# Side-chain substitutions in a minibinder against a DUF3833 domain-containing protein

The target is a DUF3833 domain-containing protein from Alphaproteobacteria.

Target sequence: MLTRRLFLLAAPLLAAGCATRPDAPGTAGPLTLRDVFLGEVRGRGLFRVDLTGAERRFTARLHGRMQGEQLIVAEDFTYDDGQTGRLTWVFQPLGPGRWSGRREDTVGLAEVVEEGETIRLDYTADFESLEGVTRLAFSDVIYRAPGGLVINEAIVRRWGIPVGRVRFEMTRA

Starting binder sequence: QEEEEKEYFEVEFKGETKIFSKDEFEKFLNEEMLKYIKKVSKNGSFSFKDFLRFQHKIKVVKVPQ

A model of the two together, with the target as the first chain:
């Protein structure tokens, strides 16, 4: 239906090229990492390449639990080509509103900062495919939107250069 | 004097070694991706797999931190 999405995205890219992560307009209340991930969560996601508008859609089921002070989040992905994957976050608290994280594909540690109505998540991941390993950096914002949604958006970088964006919309299962 | 490797990319492309600032590298990548997309669209639509294939046509030897 809307085959002109690349053109529309190109119009606002000048301003977005200076941002570290996407804006979180119109947040609908406070949010902690546990609020996002603890329990059963379903989500729908989209990765879009900035220059071309090429897209990859996915769905996920997330299961978060506490193990001691750690938040463990199992993620089961299904991509639009039928491929599936499973990755598990382990988040370790570092003090009020701060966590480190590891997932099977992370390079180093992820950083999480809870900022009242938003959460920042920053990490680098090695994405494996038939083409090889593609190292991508993610600068995420997570926030509560109206209607019971939690939105996770990210700017994705390759070699420090913005190449695309992720939007992942979550609901409690 | 001070080492400035953190500010430059070292890239191997078509048998040559090139040194780029961040802005030059970004321009280079965009230009090469557009050429690649034009080539790929002759054979069909471009996709996420095509995006990944392009990423692996560029050999970056050194990146800034």
């Amino acid at each position: 239906m809307l085959t002109r999405r690349l053109f529309l995205l190109a119009a606002p890219l000048l301003a977005a090229g200076c941002a570290t992560r996407p804006d979180a307009p119109g947040t609908a209340g406070p949010l902690t990492l546990r609020d996002v991930f603890l329990g059963e969560v379903r989500g729908r996601g989209l990765f879009r390449v900035d220059l071309t508008g090429a897209e990859r859609r996915f769905t996920a089921r997330l299961h978060g639990r506490m193990q001691g002070e750690q938040l463990i989040v199992a993620e089961d992905f299904t991509y639009d080509d039928g491929q599936t994957g499973r990755l598990t976050w382990v988040f370790q608290p570092l003090g009020p509103g701060r966590w480190s994280g590891r997932r099977e594909d992370t390079v180093g540690l992820a950083e999480v900062v809870e900022e009242g109505e938003t959460i920042r998540l920053d990490y680098t991941a090695d994405f494996e495919s038939l083409e090889g390993v593609t190292r991508l950096a993610f600068s995420d914002v997570i926030y509560r939107a109206p209607g019971g949604l939690v939105i996770n958006e990210a700017i994705v970088r390759r070699w420090g250069i913005p190449v695309g964006r992720v939007r992942f919309e979550m609901t409690r299962a | 004097q001070e080492e400035e490797e953190k500010e430059y990319f070292e890239v191997e492309f078509k048998g040559e070694t090139k040194i780029f600032s961040k802005d030059e590298f970004e321009k280079f990548l965009n230009e090469e991706m557009l050429k690649y997309i034009k080539k790929v669209s002759k054979n069909g639509s471009f996709s996420f797999k095509d995006f990944l294939r392009f990423q692996h046509k560029i050999k970056v030897v050194k990146v800034p931190q």

None of these binders has been made or assayed, so every structure and binding effect described here is a prediction.

## F25W, E26I and V60L

With F25W, E26I and V60L, the mutant is a far poorer predicted binder than the template (the best design so far, here the starting one). In the template, binder F25 on helix 2 and V60 on strand 3 lie against target W159, while binder E26 meets target I161. The mutant cannot be placed on the target with confidence. Larger side chains may crowd W159, but no single substitution can be blamed.

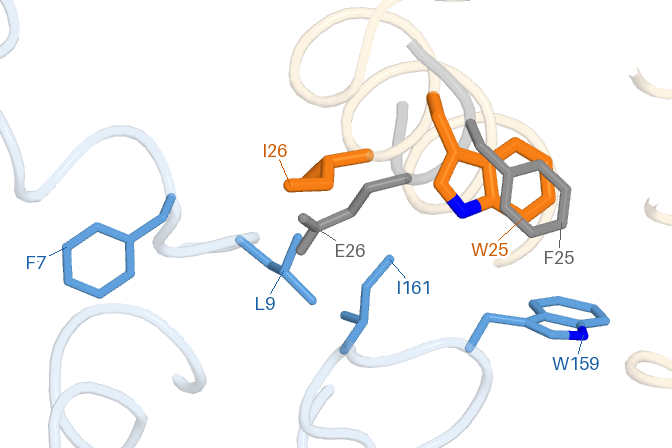
F25W and E26I near target W159 and I161, with old side chains in gray, new ones in orange and target residues in blue. In every panel, a dashed line is a polar contact in that particular model; the text counts only contacts that most of the models share.

## K22F

K22F raises predicted affinity. The lysine on binder helix 2 touches target I161; phenylalanine keeps that contact and extends to target G160, and binder F25 now reaches I161 too. An aromatic ring probably covers the nonpolar isoleucine and the exposed glycine backbone better than a flexible, charged chain does. This mutant becomes the template.

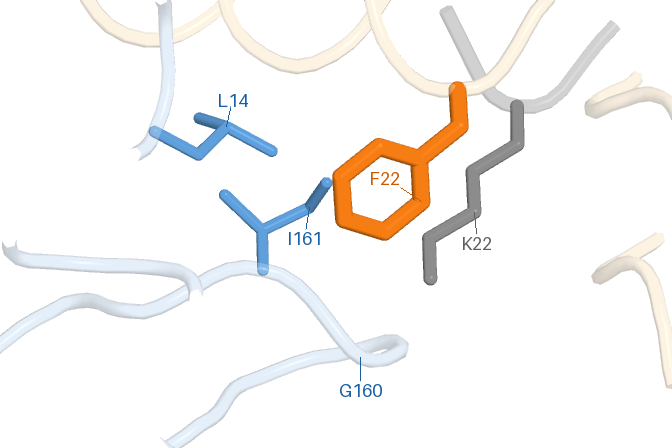
K22F beside target L14, G160 and I161.

## E26D

Computed binding goes down with E26D. Both acids touch target I161 from helix 2, so the contacts do not explain the decline. Aspartate holds its charge closer to the backbone and is less favorable in a helix, either of which might matter. The template keeps E26.

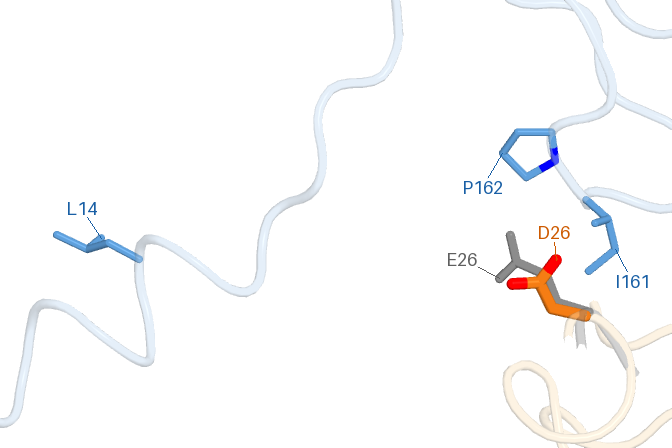
E26D with target L14, I161 and P162.

## D23S, L52M and I58V

The mutant carrying D23S, L52M and I58V is predicted to bind more weakly, and the template stands. Binder position 23 has no stable contact before or after, and loop position 58 stays against target W159. On helix 3, L52 rests on target F127 and E131, whereas methionine meets F127 and T134. Binder Q55 moves from target T134 to R158, and binder L29 loses target I161. The cost could lie in this rearranged packing, but it cannot be assigned to one substitution.

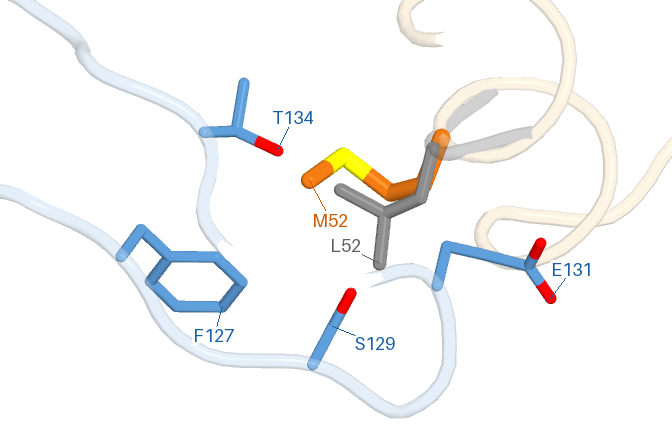
L52M among target F127, S129, E131 and T134.

## L34V, F46Y and F48L

Predicted affinity falls steeply when L34V, F46Y and F48L are combined, and none is kept. On binder helix 2, the shorter V34 only grazes target L51, which leucine lies against. The loop tyrosine at 46 retains target A54 but exchanges T52 for V49. On helix 3, L48 keeps target R56 and F127 but trades F47 for Y79, giving up a pairing of aromatic rings. Binder M33, F51 and H56 also lose contacts, suggesting that the substitutions together loosen much of the interface.

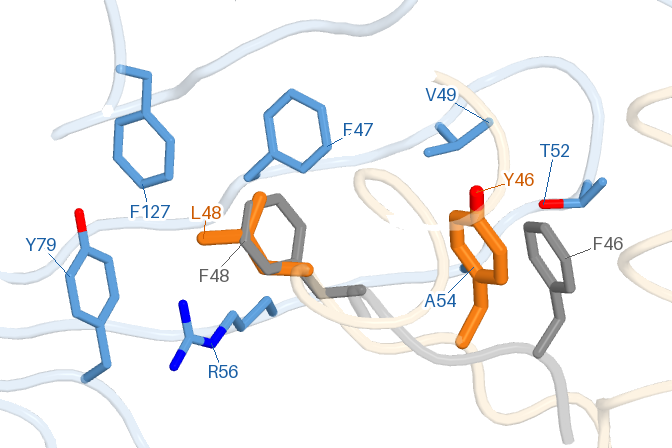
F48L and F46Y with target F47, V49, T52, A54, R56, Y79 and F127.

## F48Q, R53Y and H56R

F48Q, R53Y and H56R together give a much poorer predicted binder, which is set aside. All are on binder helix 3, where F48 sits against target F47, R56 and F127, R53 forms a salt bridge with target E131, and H56 hydrogen-bonds to target T134 and the E131 backbone. No reliable bound arrangement emerges for the mutant. Replacing an aromatic anchor, a charge partner and a compact hydrogen-bonding ring at once plausibly removes too much support.

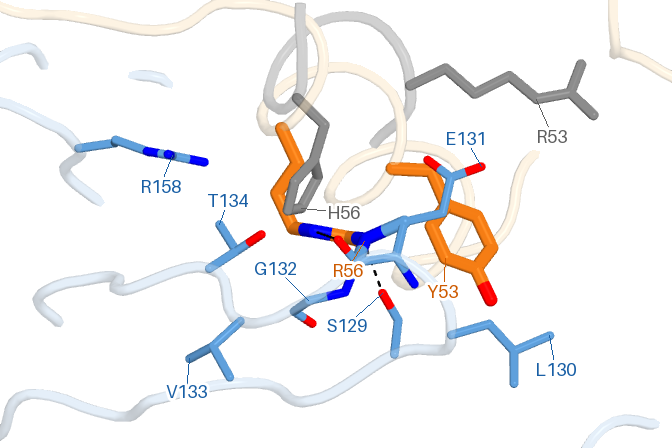
H56R and R53Y beside target residues S129 to T134 and R158.

## H56N

H56N alone lowers computed binding. Asparagine preserves the hydrogen bonds to target T134 and the E131 backbone, but lacks the histidine ring's packing against target E131, G132 and V133. Binder K49 gains a salt bridge to E131, while binder M33, F51 and Q55 lose contacts. Hydrogen bonding thus seems to be only part of what histidine offers this loop, and H56 stays.

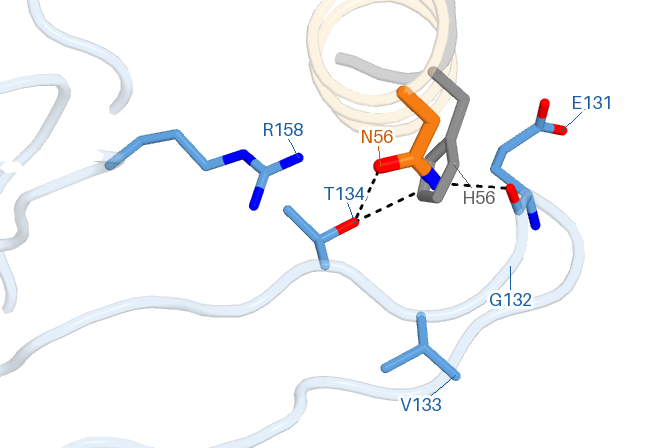
H56N with target E131, G132, V133, T134 and R158.

## F51M

The F51M mutant is predicted to bind more weakly. From binder helix 3, phenylalanine spans target F47, V49 and V163, while methionine reaches only F47. A broad ring appears to fill this hydrophobic patch better than a narrow chain. Binder Q55 shifts from target T134 to a hydrogen bond with R158 without making up the loss, and the template retains F51.

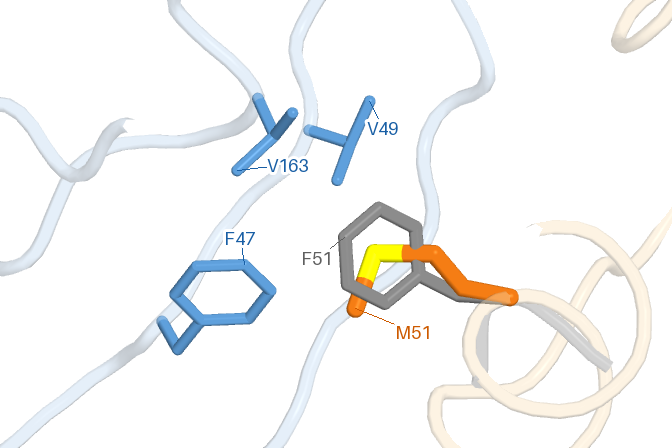
F51M facing target F47, V49 and V163.

## E26K, L34M and V63I

With E26K, L34M and V63I, predicted affinity falls. Each new side chain keeps its predecessor's partner: binder K26 meets target I161, M34 meets target L51, and I63, in the terminal loop, meets target W159. Binder F22, however, no longer touches target G160. That may contribute, though the contacts do not reveal which substitution is responsible. The template is unchanged.

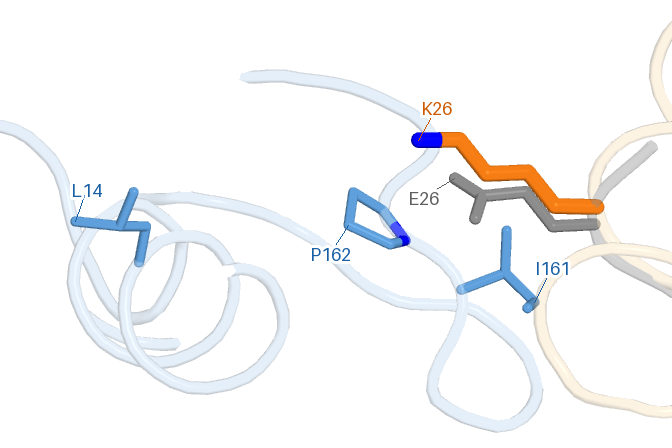
E26K near target L14, I161 and P162.

## L52A

Computed binding drops sharply with L52A. Leucine on binder helix 3 fits against target F127 and E131, whereas alanine merely brushes these residues, S129 and T134. Binder H56 gains a hydrogen bond to the target V133 backbone, and binder M33 loses target L51. So large a loss from one truncation suggests that the leucine's bulk fills an important space, and L52 is kept.

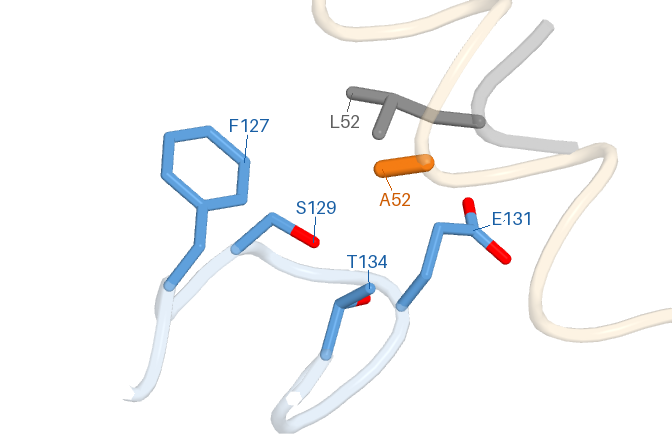
L52A with target F127, S129, E131 and T134.

## E26Q, M33L and V60Y

Combining E26Q, M33L and V60Y yields a mutant predicted to bind far more weakly, and it is discarded. Binder Q26 still touches target I161, and L33 keeps methionine's contacts with target L51 and T52. Tyrosine at 60 makes no lasting target contact, whereas valine rests on W159. Binder F51 also loses target F47, although binder Q55 gains hydrogen bonds to target T134 and R158. Lost hydrophobic packing may outweigh those polar gains.

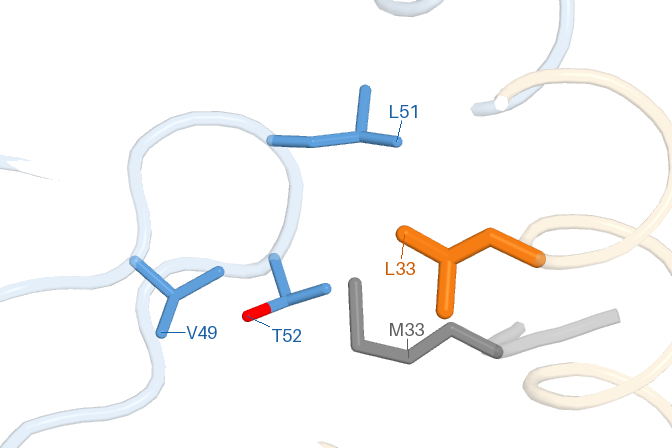
M33L, from the combined mutant, beside target V49, L51 and T52.

## M33L

On its own, M33L makes a poorer predicted binder. Here the leucine on helix 2 keeps target T52 but misses L51, and binder Q55 moves from target T134 to R158. Unbranched methionine may adapt better to this loop, though leucine reaches both residues in the preceding mutant, so a lost contact is an uncertain explanation. The greater decline in that mutant suggests an additional cost from E26Q, V60Y or both. M33 remains in the template.

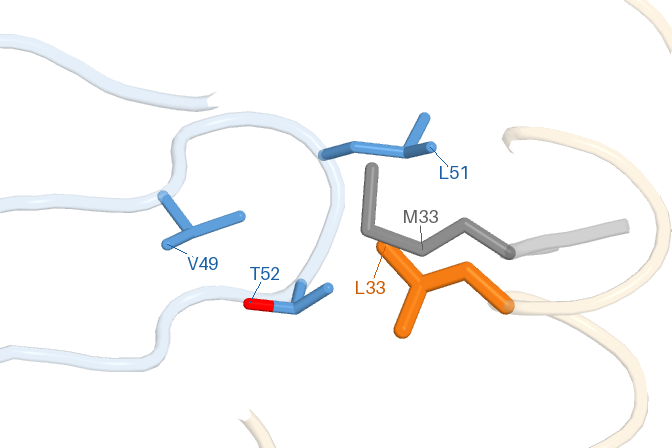
M33L alone, with target V49, L51 and T52.

## N30F

Predicted affinity falls with N30F. Asparagine on binder helix 2 touches target L51; phenylalanine keeps this contact and adds target L13, while binder K49 gains a contact with target E131. These additions do not account for the outcome, but they show that extra hydrophobic contact need not help. The template keeps N30.

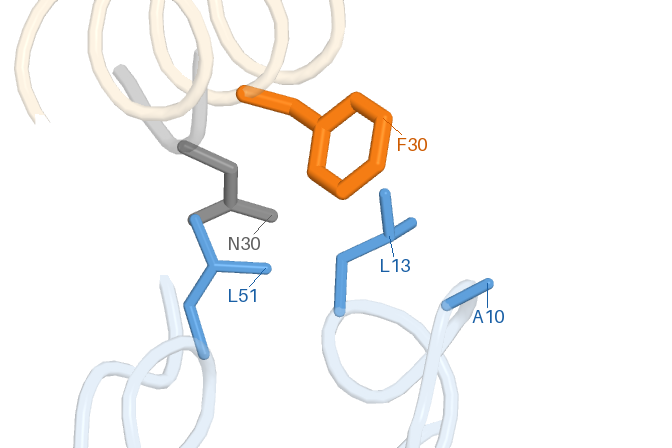
N30F near target A10, L13 and L51.

## R53K

R53K leaves computed binding essentially unchanged. Lysine on binder helix 3 still lies against target E131 but does not form arginine's salt bridge. That bridge therefore seems to contribute little, at least while a positive charge remains nearby. With no gain, R53 stays.

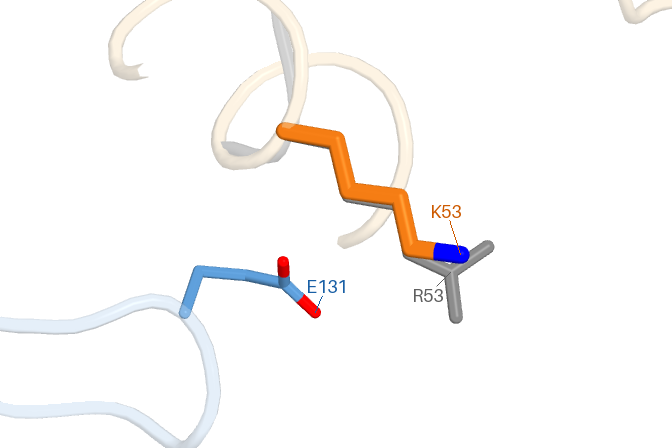
R53K beside target E131.

## D23N

The D23N mutant is predicted to bind about as tightly as the template. Neither side chain makes a persistent target contact from this position on helix 2, consistent with the charge being dispensable. The substitution is not carried forward.

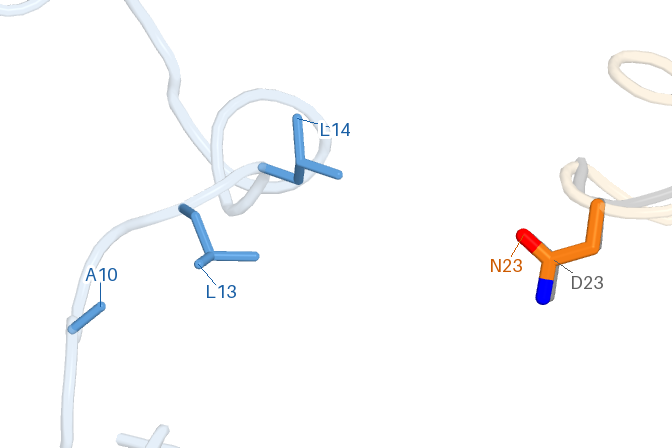
D23N with target A10, L13 and L14.

## K49N, Q55L and I58V

Computed binding goes up with K49N, Q55L and I58V. Binder position 49, on helix 3, only skims target E131 as either residue, and V58 keeps isoleucine's contact with target W159. The clearest change is farther along helix 3, where Q55 touches target T134 but leucine lies against target R158 and W159. Binder M33 loses target L51, and binder H56 no longer packs against target V133.

Leucine suits both the tryptophan ring and the aliphatic part of arginine, making Q55L a plausible source of the gain, but it is not tested alone. I58V also occurs in an earlier mutant with lower predicted affinity. All three substitutions pass into the new template.

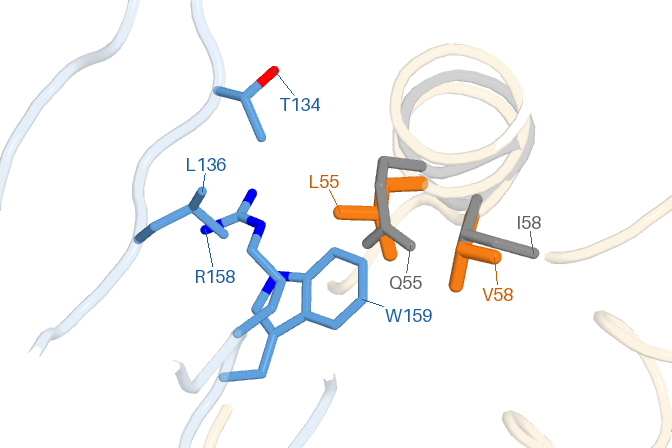
Q55L and I58V with target T134, L136, R158 and W159.

## L29V, F51A and L52M

The mutant with L29V, F51A and L52M is a poorer predicted binder than this template and is not adopted. Shortening binder L29 on helix 2 preserves the contact with target W159 but loses I161. Binder A51 retains only target V49, giving up F47 and V163. Binder M52 keeps target T134 and exchanges E131 for F127 and S129. Binder M33 and F48 gain contacts, while L34, H56 and V63 lose some. Reduced hydrophobic coverage is a likely cause, in keeping with F51M, although the individual effects are unresolved.

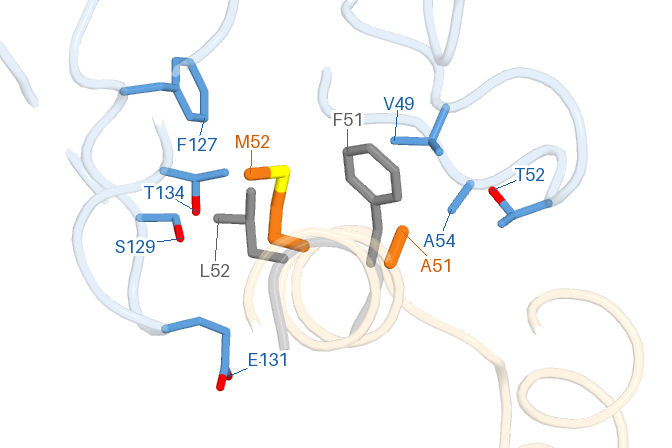
L52M and F51A with target V49, T52, A54, F127, S129, E131 and T134.

## The final design and the target's preferences

The best design carries K22F, K49N, Q55L and I58V. It is predicted to bind more tightly than the starting design, and its interface is modelled with confidence.

Final binder sequence: QEEEEKEYFEVEFKGETKIFSFDEFEKFLNEEMLKYIKKVSKNGSFSFNDFLRFLHKVKVVKVPQ

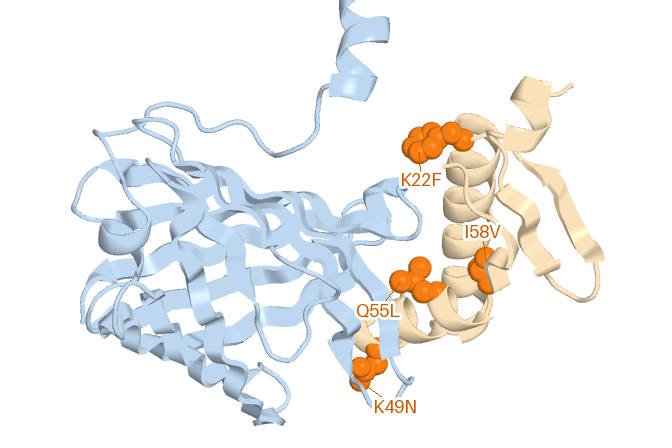
The final complex, with the target in pale blue, the binder in pale orange and the side chains that differ from the start as orange spheres.

The predictions favor nonpolar coverage of target W159 to I161. Binder F9, F25, L29, L55, V58, V60 and V63 surround W159, while F22 covers G160 and I161. The phenylalanine at 22 is the only improvement traced to a single substitution; the support for leucine at 55 comes from a combination.

On binder helix 3, the predictions favor an aromatic ring at 51 over target F47, V49 and V163, leucine's bulk at 52 beside target E131 and T134, and histidine at 56, which both packs against that loop and hydrogen-bonds to T134 and the nearby backbone. Binder F48, against target F47 and R56, also appears worth keeping, though it is replaced only in combinations. Helix 2 fares better with glutamate at 26, asparagine at 30 and methionine at 33 than with the alternatives tried. Positions 23 and 53 tolerate conservative substitutions.

The changes to avoid, according to these predictions, are truncating binder L52, removing the rings at 51 and 56, and adding hydrophobic bulk indiscriminately, as at 30. New hydrogen bonds or salt bridges do not rescue computed binding in the mutants that gain them at the same time as they lose close packing.